Substitutions in a nanobody designed against an Arthrobacter DUF3168 protein

The target is a DUF3168 domain-containing protein from an unclassified Arthrobacter: MSDALVFPSSRAGLFALIDGTVHEGEPVTACYHLQVDSSASLQGPFPLVHIHGRGGTQGFIDRVERRTIDVYAEGEKAERVLQSITAFICGANIDTPAGFFDSITCDGTPEETDYPSDTLNQATATFMITARPIN

The starting nanobody, numbered sequentially rather than by an antibody scheme, is: DVQLQASGGGSVQAGGSLRLSCVASQNVSGFYSLGWYRQVPGSQRERVALIFKKELSYAGSVEGRFTISRDNAKNSIYLQMNNLKPEDSAVYYCRARGYNDYWGQGTQVTVSS

A model of the two together, with the target as the first chain:
């Protein structure tokens, strides 16, 4: 018998839900890690969706993980794409290739944040993902 | 609102085959998840087969025996069930999920030994 509960990866679940989907007329690219090009500028393609974050709670039977999603894109597109992604992924009883999640909820309204770039804006939102163990 | 109509259930002897159909009232191309679930009275509904975007997945108990497919022109998803066992007896529900989450009304499958 295993001593530890195993939970589906919320990061992989979010990636599976988001990567390659179309929002505001644009296919988005998901990533776990930001990369820069030879000029030290954030590498695309854009809109770029960065899935990261940490924290949450673990009960005996379930885990609630907190994940942050940042969108990088030109102008108002960053916020509008994130708003579309939020509407697309949030809900209950979500099956993904990475596993089943009881719920995904947005912890606050998506909003644009300061980003030091002449061409790109950043929008950010935090999500709470609830899952049960897979074992 | 999308309506899902499941059909194709029935009674069959162990080792037999059935094909379930689920017809949507509207285009299913906008859904990221299409699937079949089943439920035995007194138990929770369990995933049987799923088309997630373009990726197919199956419950371990049916892998190799069941095949999910779709026909976008007919707004339909199918479940081909081969080598049926008494343990496969259940009400089978189709599901389409995107921005909204829709379920069919269910179709009974009964497999006798």
């Amino acid at each position: 018998m295993s001593d530890a509960l195993v939970f589906p990866s919320s990061r992989a679940g979010l990636f599976a839900l988001i990567d390659g989907t179309v929002h505001e007329g644009e296919p988005v690219t998901a990533c776990y890690h930001l990369q820069v090009d030879s000029s030290a500028s954030l590498q695309g393609p854009f809109p770029l969706v960065h899935i990261h974050g940490r924290g949450g709670t673990q009960g005996f039977i379930d885990r609630v993980e907190r994940r942050t999603i940042d969108v990088y894109a030109e102008g108002e597109k960053a916020e509008r794409v994130l708003q579309s992604i939020t509407a697309f992924i949030c809900g209950a009883n979500i099956d993904t290739p990475a596993g089943f999640f009881d719920s995904i909820t947005c912890d606050g309204t998506p909003e644009e944040t300061d980003y030091p770039s002449d061409t790109l804006n950043q929008a950010t939102a935090t999500f709470m993902i609830t899952a049960r163990p897979i074992n | 609102d999308v309506q899902l109509q499941a059909s194709g259930g029935g009674s069959v002897q162990a080792g037999g085959s059935l094909r379930l159909s689920c017809v949507a009232s509207q285009n299913v191309s906008g859904f990221y998840s299409l699937g079949w679930y089943r439920q035995v009275p007194g138990s929770q509904r369990e995933r049987v087969a799923l088309i997630f975007k373009k990726e197919l997945s199956y419950a371990g108990s049916v892998e190799g025996r069941f095949t999910i497919s779709r026909d976008n022109a007919k707004n339909s998803i199918y479940l081909q069930m081969n080598n049926l066992k008494p343990e496969d007896s259940a009400v089978y529900y189709c599901r389409a999920r995107g921005y909204n989450d829709y379920w069919g009304q269910g179709t009974q499958v009964t497999v006798s030994s």

All structures and binding effects here are computed, not measured.

Problem: Say we engineer arginine in place of Asp101, in the binder's CDR3 loop. Gain, loss, or no real change in predicted binding?

Solution: Loss. Asp101 only grazes the target's Ala92, yet the variant has no reliable bound pose. So faint a contact does not explain the result. The starting design remains the parent, the best design so far, on which each trial builds.

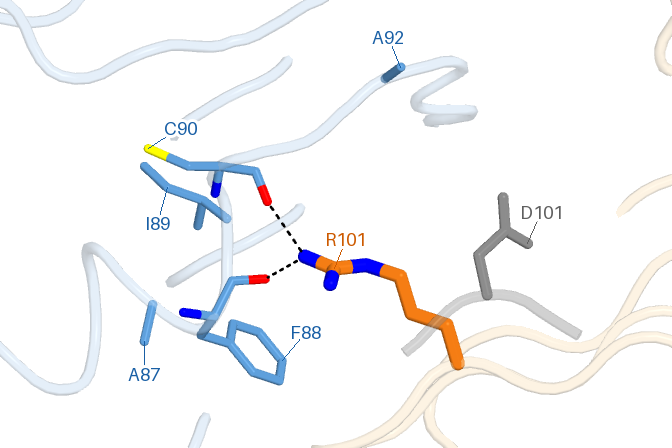
Arginine (orange) in place of Asp101 (gray), with target Ala87, Phe88, Ile89, Cys90 and Ala92 (blue). In every panel, a dashed line is a polar contact in that particular model; a bond that most other predictions lack is treated as absent in the text.

Problem: Tell me what tyrosine in place of Phe52, in CDR2, does to predicted affinity.

Solution: It lowers it. Phe52 rests against the target's Ala16, Leu17, Asp95, Thr96 and Pro97, whereas the variant cannot be placed with confidence. This largely nonpolar patch may have no room or partner for an added hydroxyl.

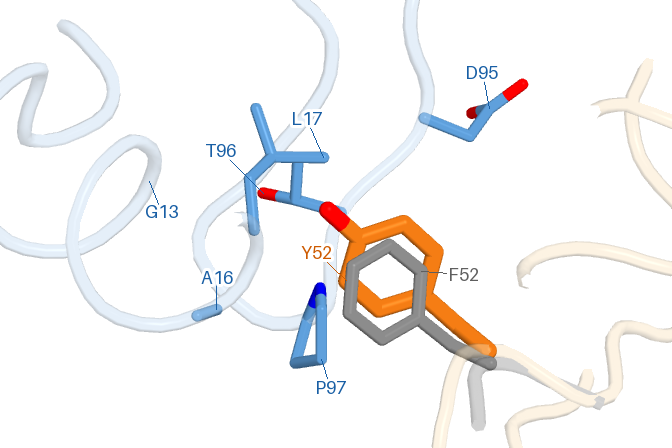
Tyrosine in place of Phe52, overlaid on the parent's pose, with target Ala16, Leu17 and Pro97.

Problem: Is glutamine in place of Tyr32, in CDR1, likely to strengthen binding?

Solution: No, it is predicted to weaken it. The tyrosine lies against the target's Leu17 and Phe88, and with glutamine no convincing complex emerges. A polar amide is probably poor company for those hydrophobic side chains.

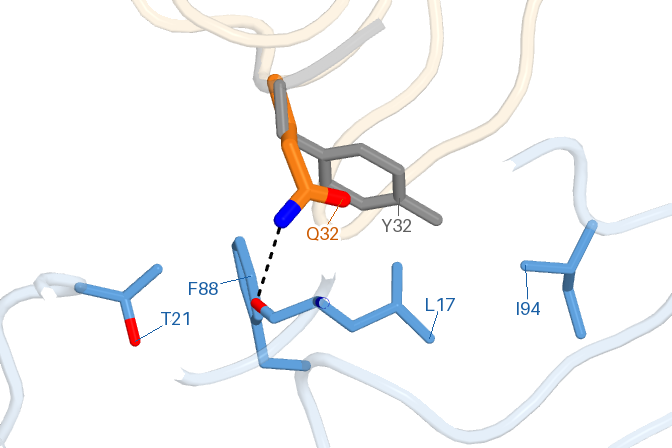
Glutamine in place of Tyr32, with target Leu17 and Phe88.

Problem: Relative to the parent, is the variant with phenylalanine in place of Tyr99, in CDR3, a tighter or looser predicted binder?

Solution: Tighter, and it becomes the parent. The hydrogen bond to the target's Ser84 disappears, while the ring keeps its contacts with Ala87 and Phe88. Perhaps that bond does not repay the cost of stripping water from the hydroxyl.

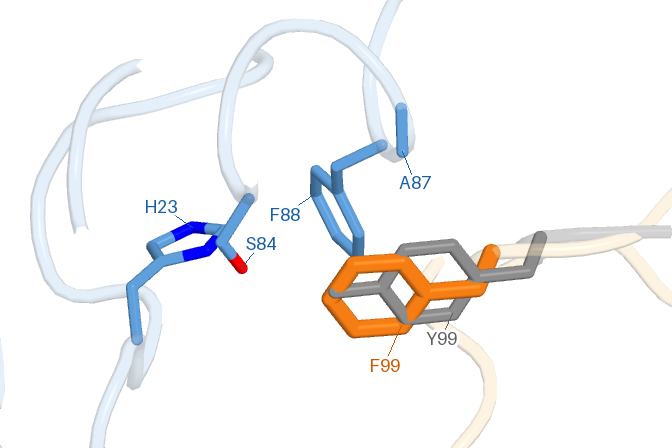
Phenylalanine in place of Tyr99, with target Ser84, Ala87 and Phe88.

Problem: Say we put leucine in place of the new Phe99. Does computed binding gain, lose or hold steady?

Solution: It loses heavily. The ring's contacts with the target's Ala87 and Phe88 give way to an uncertain pose. Leucine is also hydrophobic, so the ring's size or flat face probably matters.

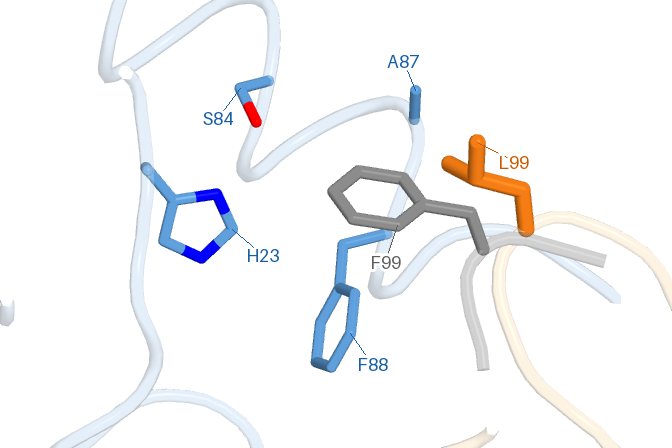
Leucine in place of Phe99, with target Ala87 and Phe88.

Problem: What does methionine in place of Lys53, in CDR2, do to modelled affinity?

Solution: It lowers it sharply. Lysine donates hydrogen bonds to the target's backbone at Ala16 and Asp19. Methionine has similar reach but no side-chain donor, which may be why the variant finds no settled position.

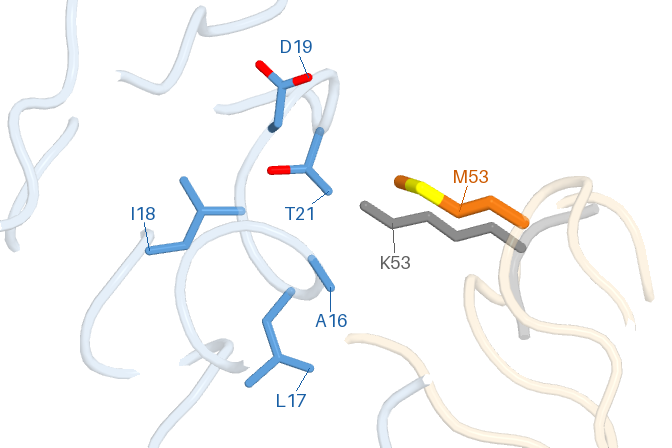
Methionine in place of Lys53, with target Ala16, Leu17 and Asp19.

Problem: Should we expect tryptophan in place of Arg95, in CDR3, to strengthen binding?

Solution: No, predicted binding is far weaker. The arginine forms a salt bridge with the target's Asp95 and a hydrogen bond to its Asn93 backbone. A bulky neutral ring cannot supply that charge pairing, a plausible reason the variant fails to dock convincingly.

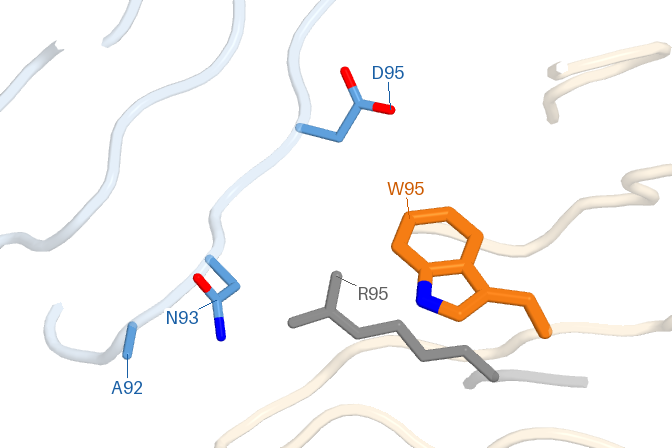
Tryptophan in place of Arg95, with target Asn93 and Asp95.

Problem: With tyrosine in place of Arg95, is the binder predicted to be tighter or looser than the parent?

Solution: Much looser, with no dependable pose. Tyrosine is smaller than tryptophan and can hydrogen-bond, but it too gives up the salt bridge to the target's Asp95.

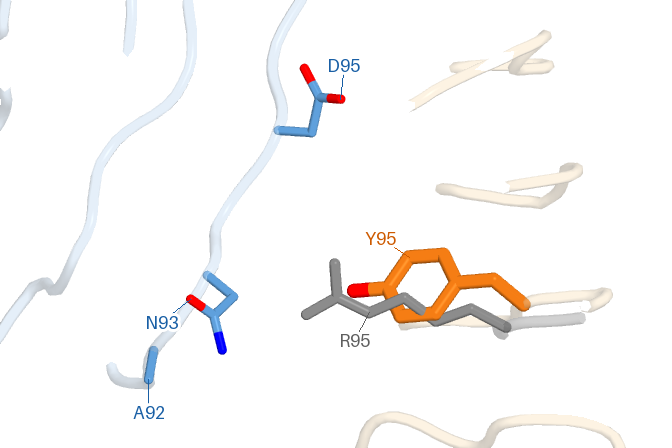
Tyrosine in place of Arg95, with target Asn93 and Asp95.

Problem: Say we engineer glycine in place of Asn100, in CDR3. Gain, loss, or no real change in predicted binding?

Solution: A large gain, and this variant becomes the parent. Neither residue touches the target consistently, so contacts offer no explanation. Glycine tolerates unusual backbone angles and might let the loop settle more comfortably.

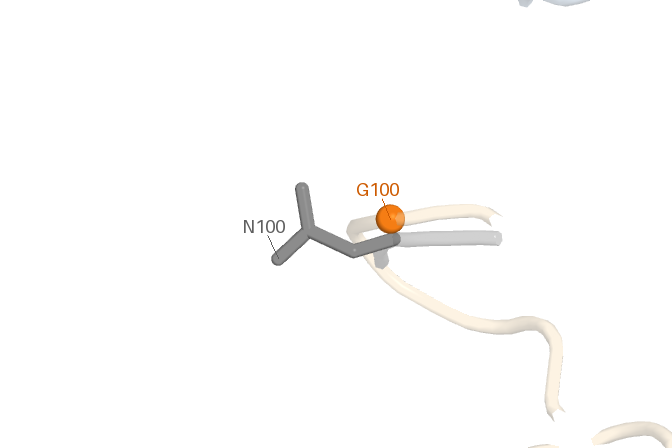
Glycine in place of Asn100, with no target residue near enough to draw.

Problem: Tell me what restoring tyrosine in place of Phe99, now beside the binder's Gly100, does to computed affinity.

Solution: It lowers it. Phenylalanine here touches the target's Ser84, Ala87 and Phe88, while tyrosine keeps only Phe88. The preference for the plain ring holds in both versions of the loop, possibly because it sits better against this helix.

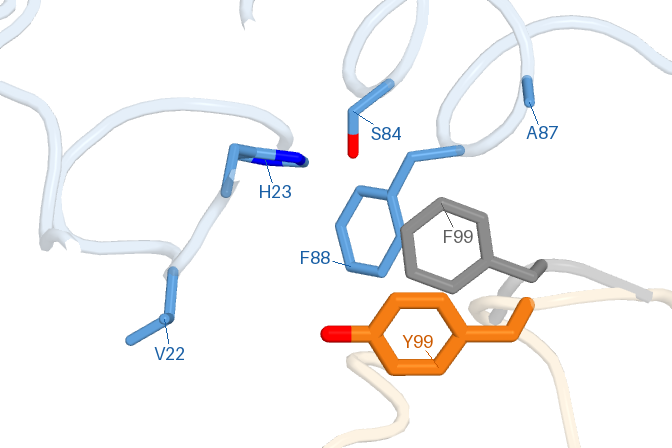
Tyrosine in place of Phe99, with target Ser84, Ala87 and Phe88.

Problem: Is phenylalanine in place of the binder's Lys53 likely to strengthen binding?

Solution: No, it is predicted to weaken it greatly. In this parent, lysine hydrogen-bonds to the target's backbone at Ala16, Leu17 and Asp19 and leans on Leu17. The variant has no clear binding mode. As with methionine, hydrophobic surface seems no substitute for the amino group.

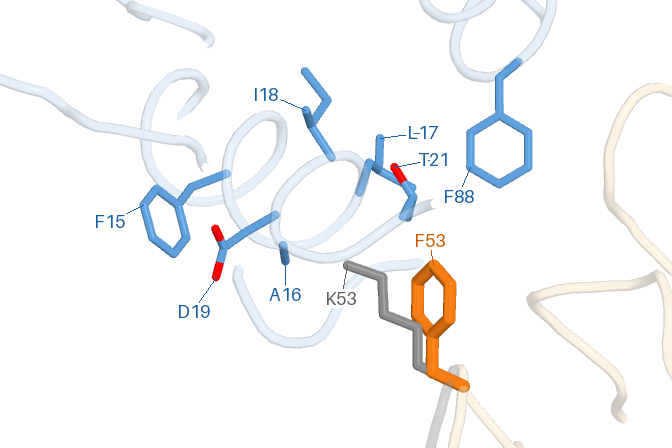
Phenylalanine in place of Lys53, with target Ala16, Leu17 and Asp19.

Problem: Relative to the parent, does isoleucine in place of Tyr32 make a tighter or looser modelled binder?

Solution: Tighter, and the substitution is carried forward. Isoleucine meets the same target residues, Leu17 and Phe88. Nearby, the binder's Arg97 trades a hydrogen bond to the target's backbone at Ala92 for one at Ile89, and the binder's Phe99 loses contact with target Ala87. Taken with the glutamine trial, this suggests that position 32 needs hydrophobic surface but no ring.

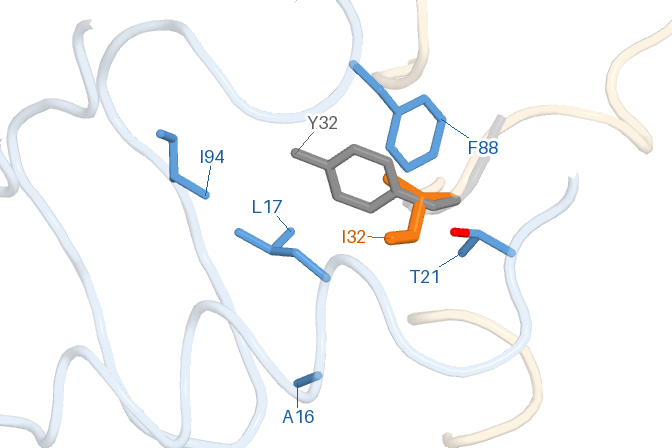
Isoleucine in place of Tyr32, with target Leu17 and Phe88.

Problem: Suppose we put proline in place of the binder's Arg95. Gain, loss, or little change in expected binding?

Solution: A large loss. Proline can reproduce neither the salt bridge to the target's Asp95 nor the hydrogen bonds to its Ala92 and Asn93 backbone, and the pose becomes uncertain. Its ring may also strain the binder's own backbone.

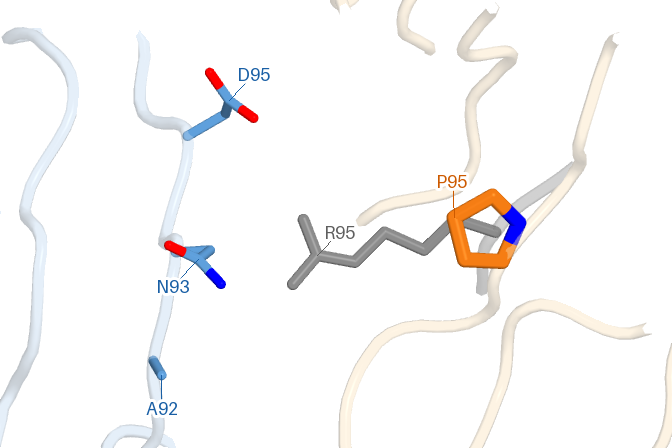
Proline in place of Arg95, overlaid on the parent's pose, with target Ala92, Asn93 and Asp95.

Problem: What does arginine in place of the binder's Phe52 do to predicted affinity?

Solution: It lowers it steeply. The ring covers the target's Ala16, Leu17, Thr96 and Pro97, and no trustworthy complex forms with arginine. Together with the tyrosine result, this suggests that the patch disfavors polar groups.

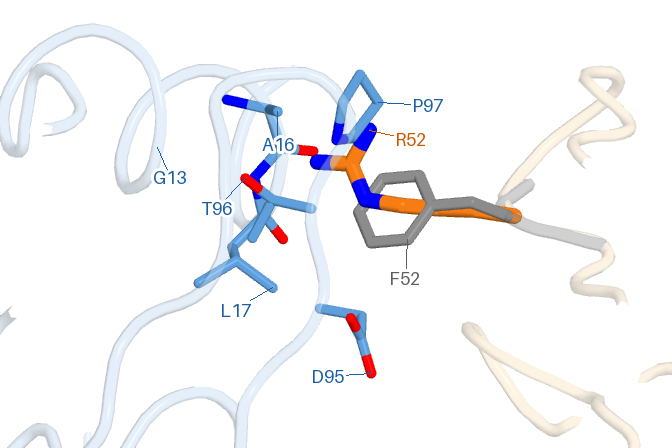
Arginine in place of Phe52, overlaid on the parent's pose, with target Ala16, Leu17 and Pro97.

Problem: Is leucine in place of Gly98, in CDR3, likely to strengthen binding?

Solution: No, computed binding is much weaker. Glycine just brushes the target's Phe88, and with leucine the binder cannot be reliably positioned. There may be no space for a large side chain, or the loop may need glycine's flexibility.

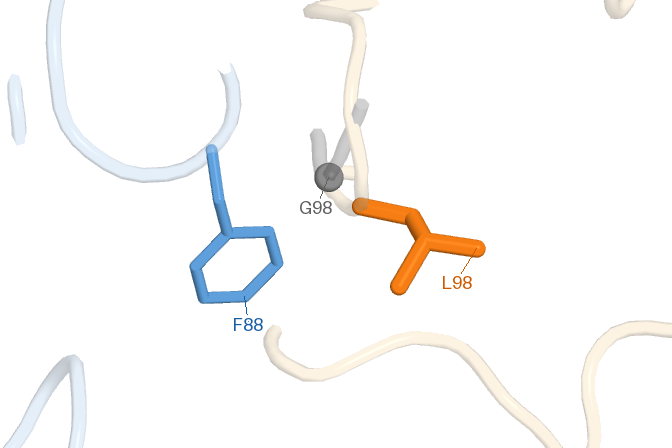
Leucine in place of Gly98, with target Phe88.

Problem: With isoleucine in place of Asp101, is the binder predicted to be tighter or looser than the parent?

Solution: Far looser, with no well-defined pose. Again the marginal contact with the target's Ala92 explains little. Since arginine also fares worse, the aspartate may help to shape CDR3.

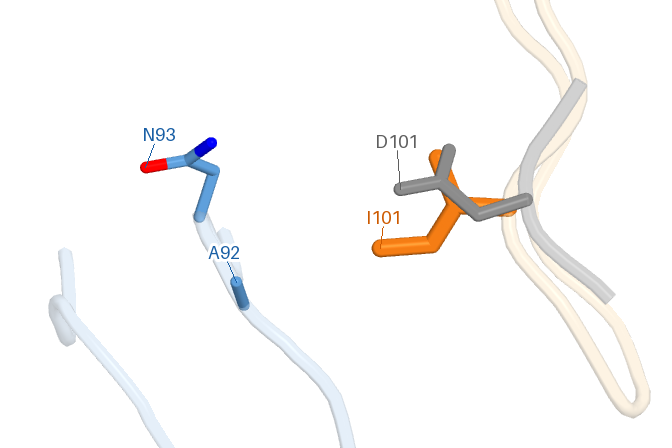
Isoleucine in place of Asp101, with target Ala92 and Asn93.

Problem: Say we engineer isoleucine in place of the binder's Gly98. Gain, loss, or no real change in modelled binding?

Solution: A large loss. Glycine's light touch on the target's Phe88 gives way to a doubtful pose. Isoleucine branches closer to the backbone than leucine yet fares similarly, which again suggests a limit set by space or loop geometry.

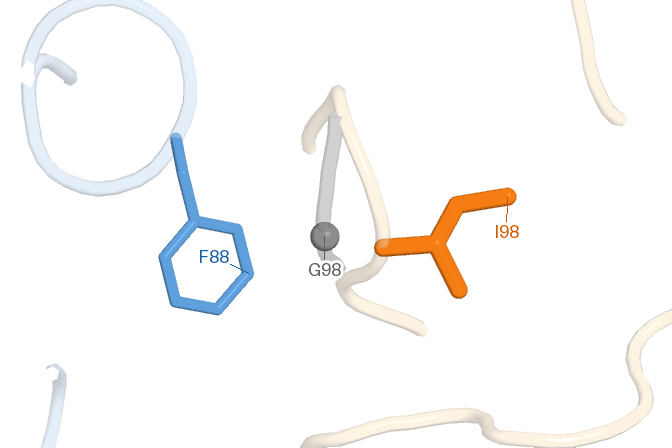
Isoleucine in place of Gly98, with target Phe88.

Problem: Tell me what isoleucine in place of Ser57, in CDR2, does to predicted affinity.

Solution: It raises it, and the substitution is kept. Serine has no consistent partner on the target, whereas isoleucine reaches its Pro97, and the binder's Glu55 now touches that proline too. Covering more of the nonpolar ring probably accounts for the gain.

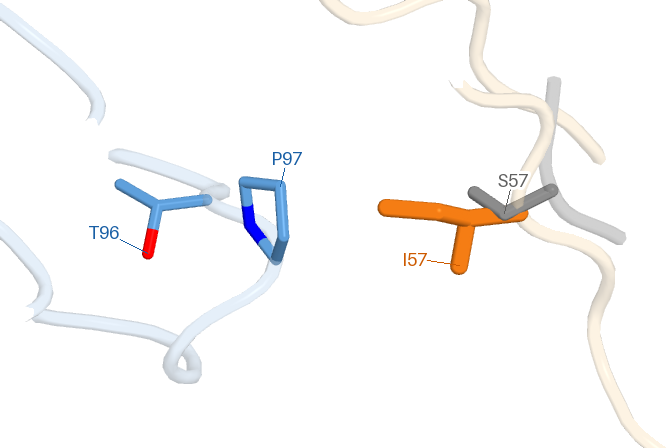
Isoleucine in place of Ser57, with target Thr96 and Pro97.

The best design overall carries Ile32, Ile57, Phe99 and Gly100. Its interface is confidently modelled, and it is predicted to bind far better than the starting nanobody.

Its sequence is: DVQLQASGGGSVQAGGSLRLSCVASQNVSGFISLGWYRQVPGSQRERVALIFKKELIYAGSVEGRFTISRDNAKNSIYLQMNNLKPEDSAVYYCRARGFGDYWGQGTQVTVSS

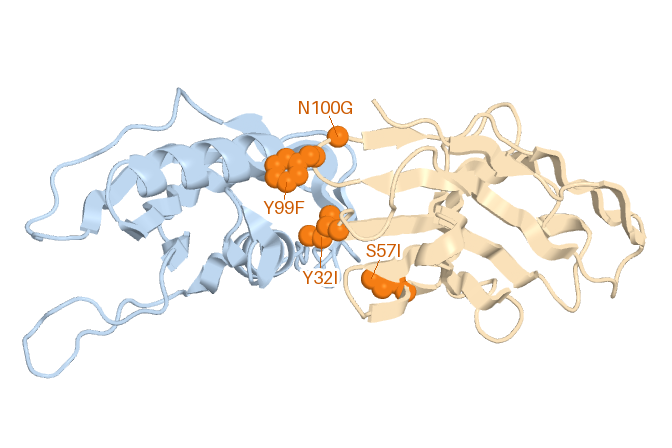
The final complex, with the target pale blue, the binder pale orange and the changed side chains as orange spheres.

What, then, does this target want from a binder? The predictions favor nonpolar side chains of particular shapes: isoleucine at binder position 32 against the target's Leu17 and Phe88, phenylalanine at 52 over its Ala16, Leu17, Thr96 and Pro97, isoleucine at 57 beside its Pro97, and phenylalanine at 99 against its Ser84 and Phe88.

They also favor positively charged hydrogen-bond donors: the binder's Lys53 for the target's backbone at Ala16 and Asp19, and the binder's Arg95 for the target's Asp95 and its backbone at Ala92 and Asn93. In the final model, framework Tyr37 and Arg47 also engage that aspartate, and the binder's Arg97 meets the target's Ile89 and Ile94, though no trial tests those three binder positions.

Within CDR3, the predictions favor glycine at 98 and 100 and aspartate at 101, although these make little or no contact. They argue against the polar replacements tried at 32, 52 and 99, leucine at 99, uncharged replacements at 53 and 95, and bulk at 98.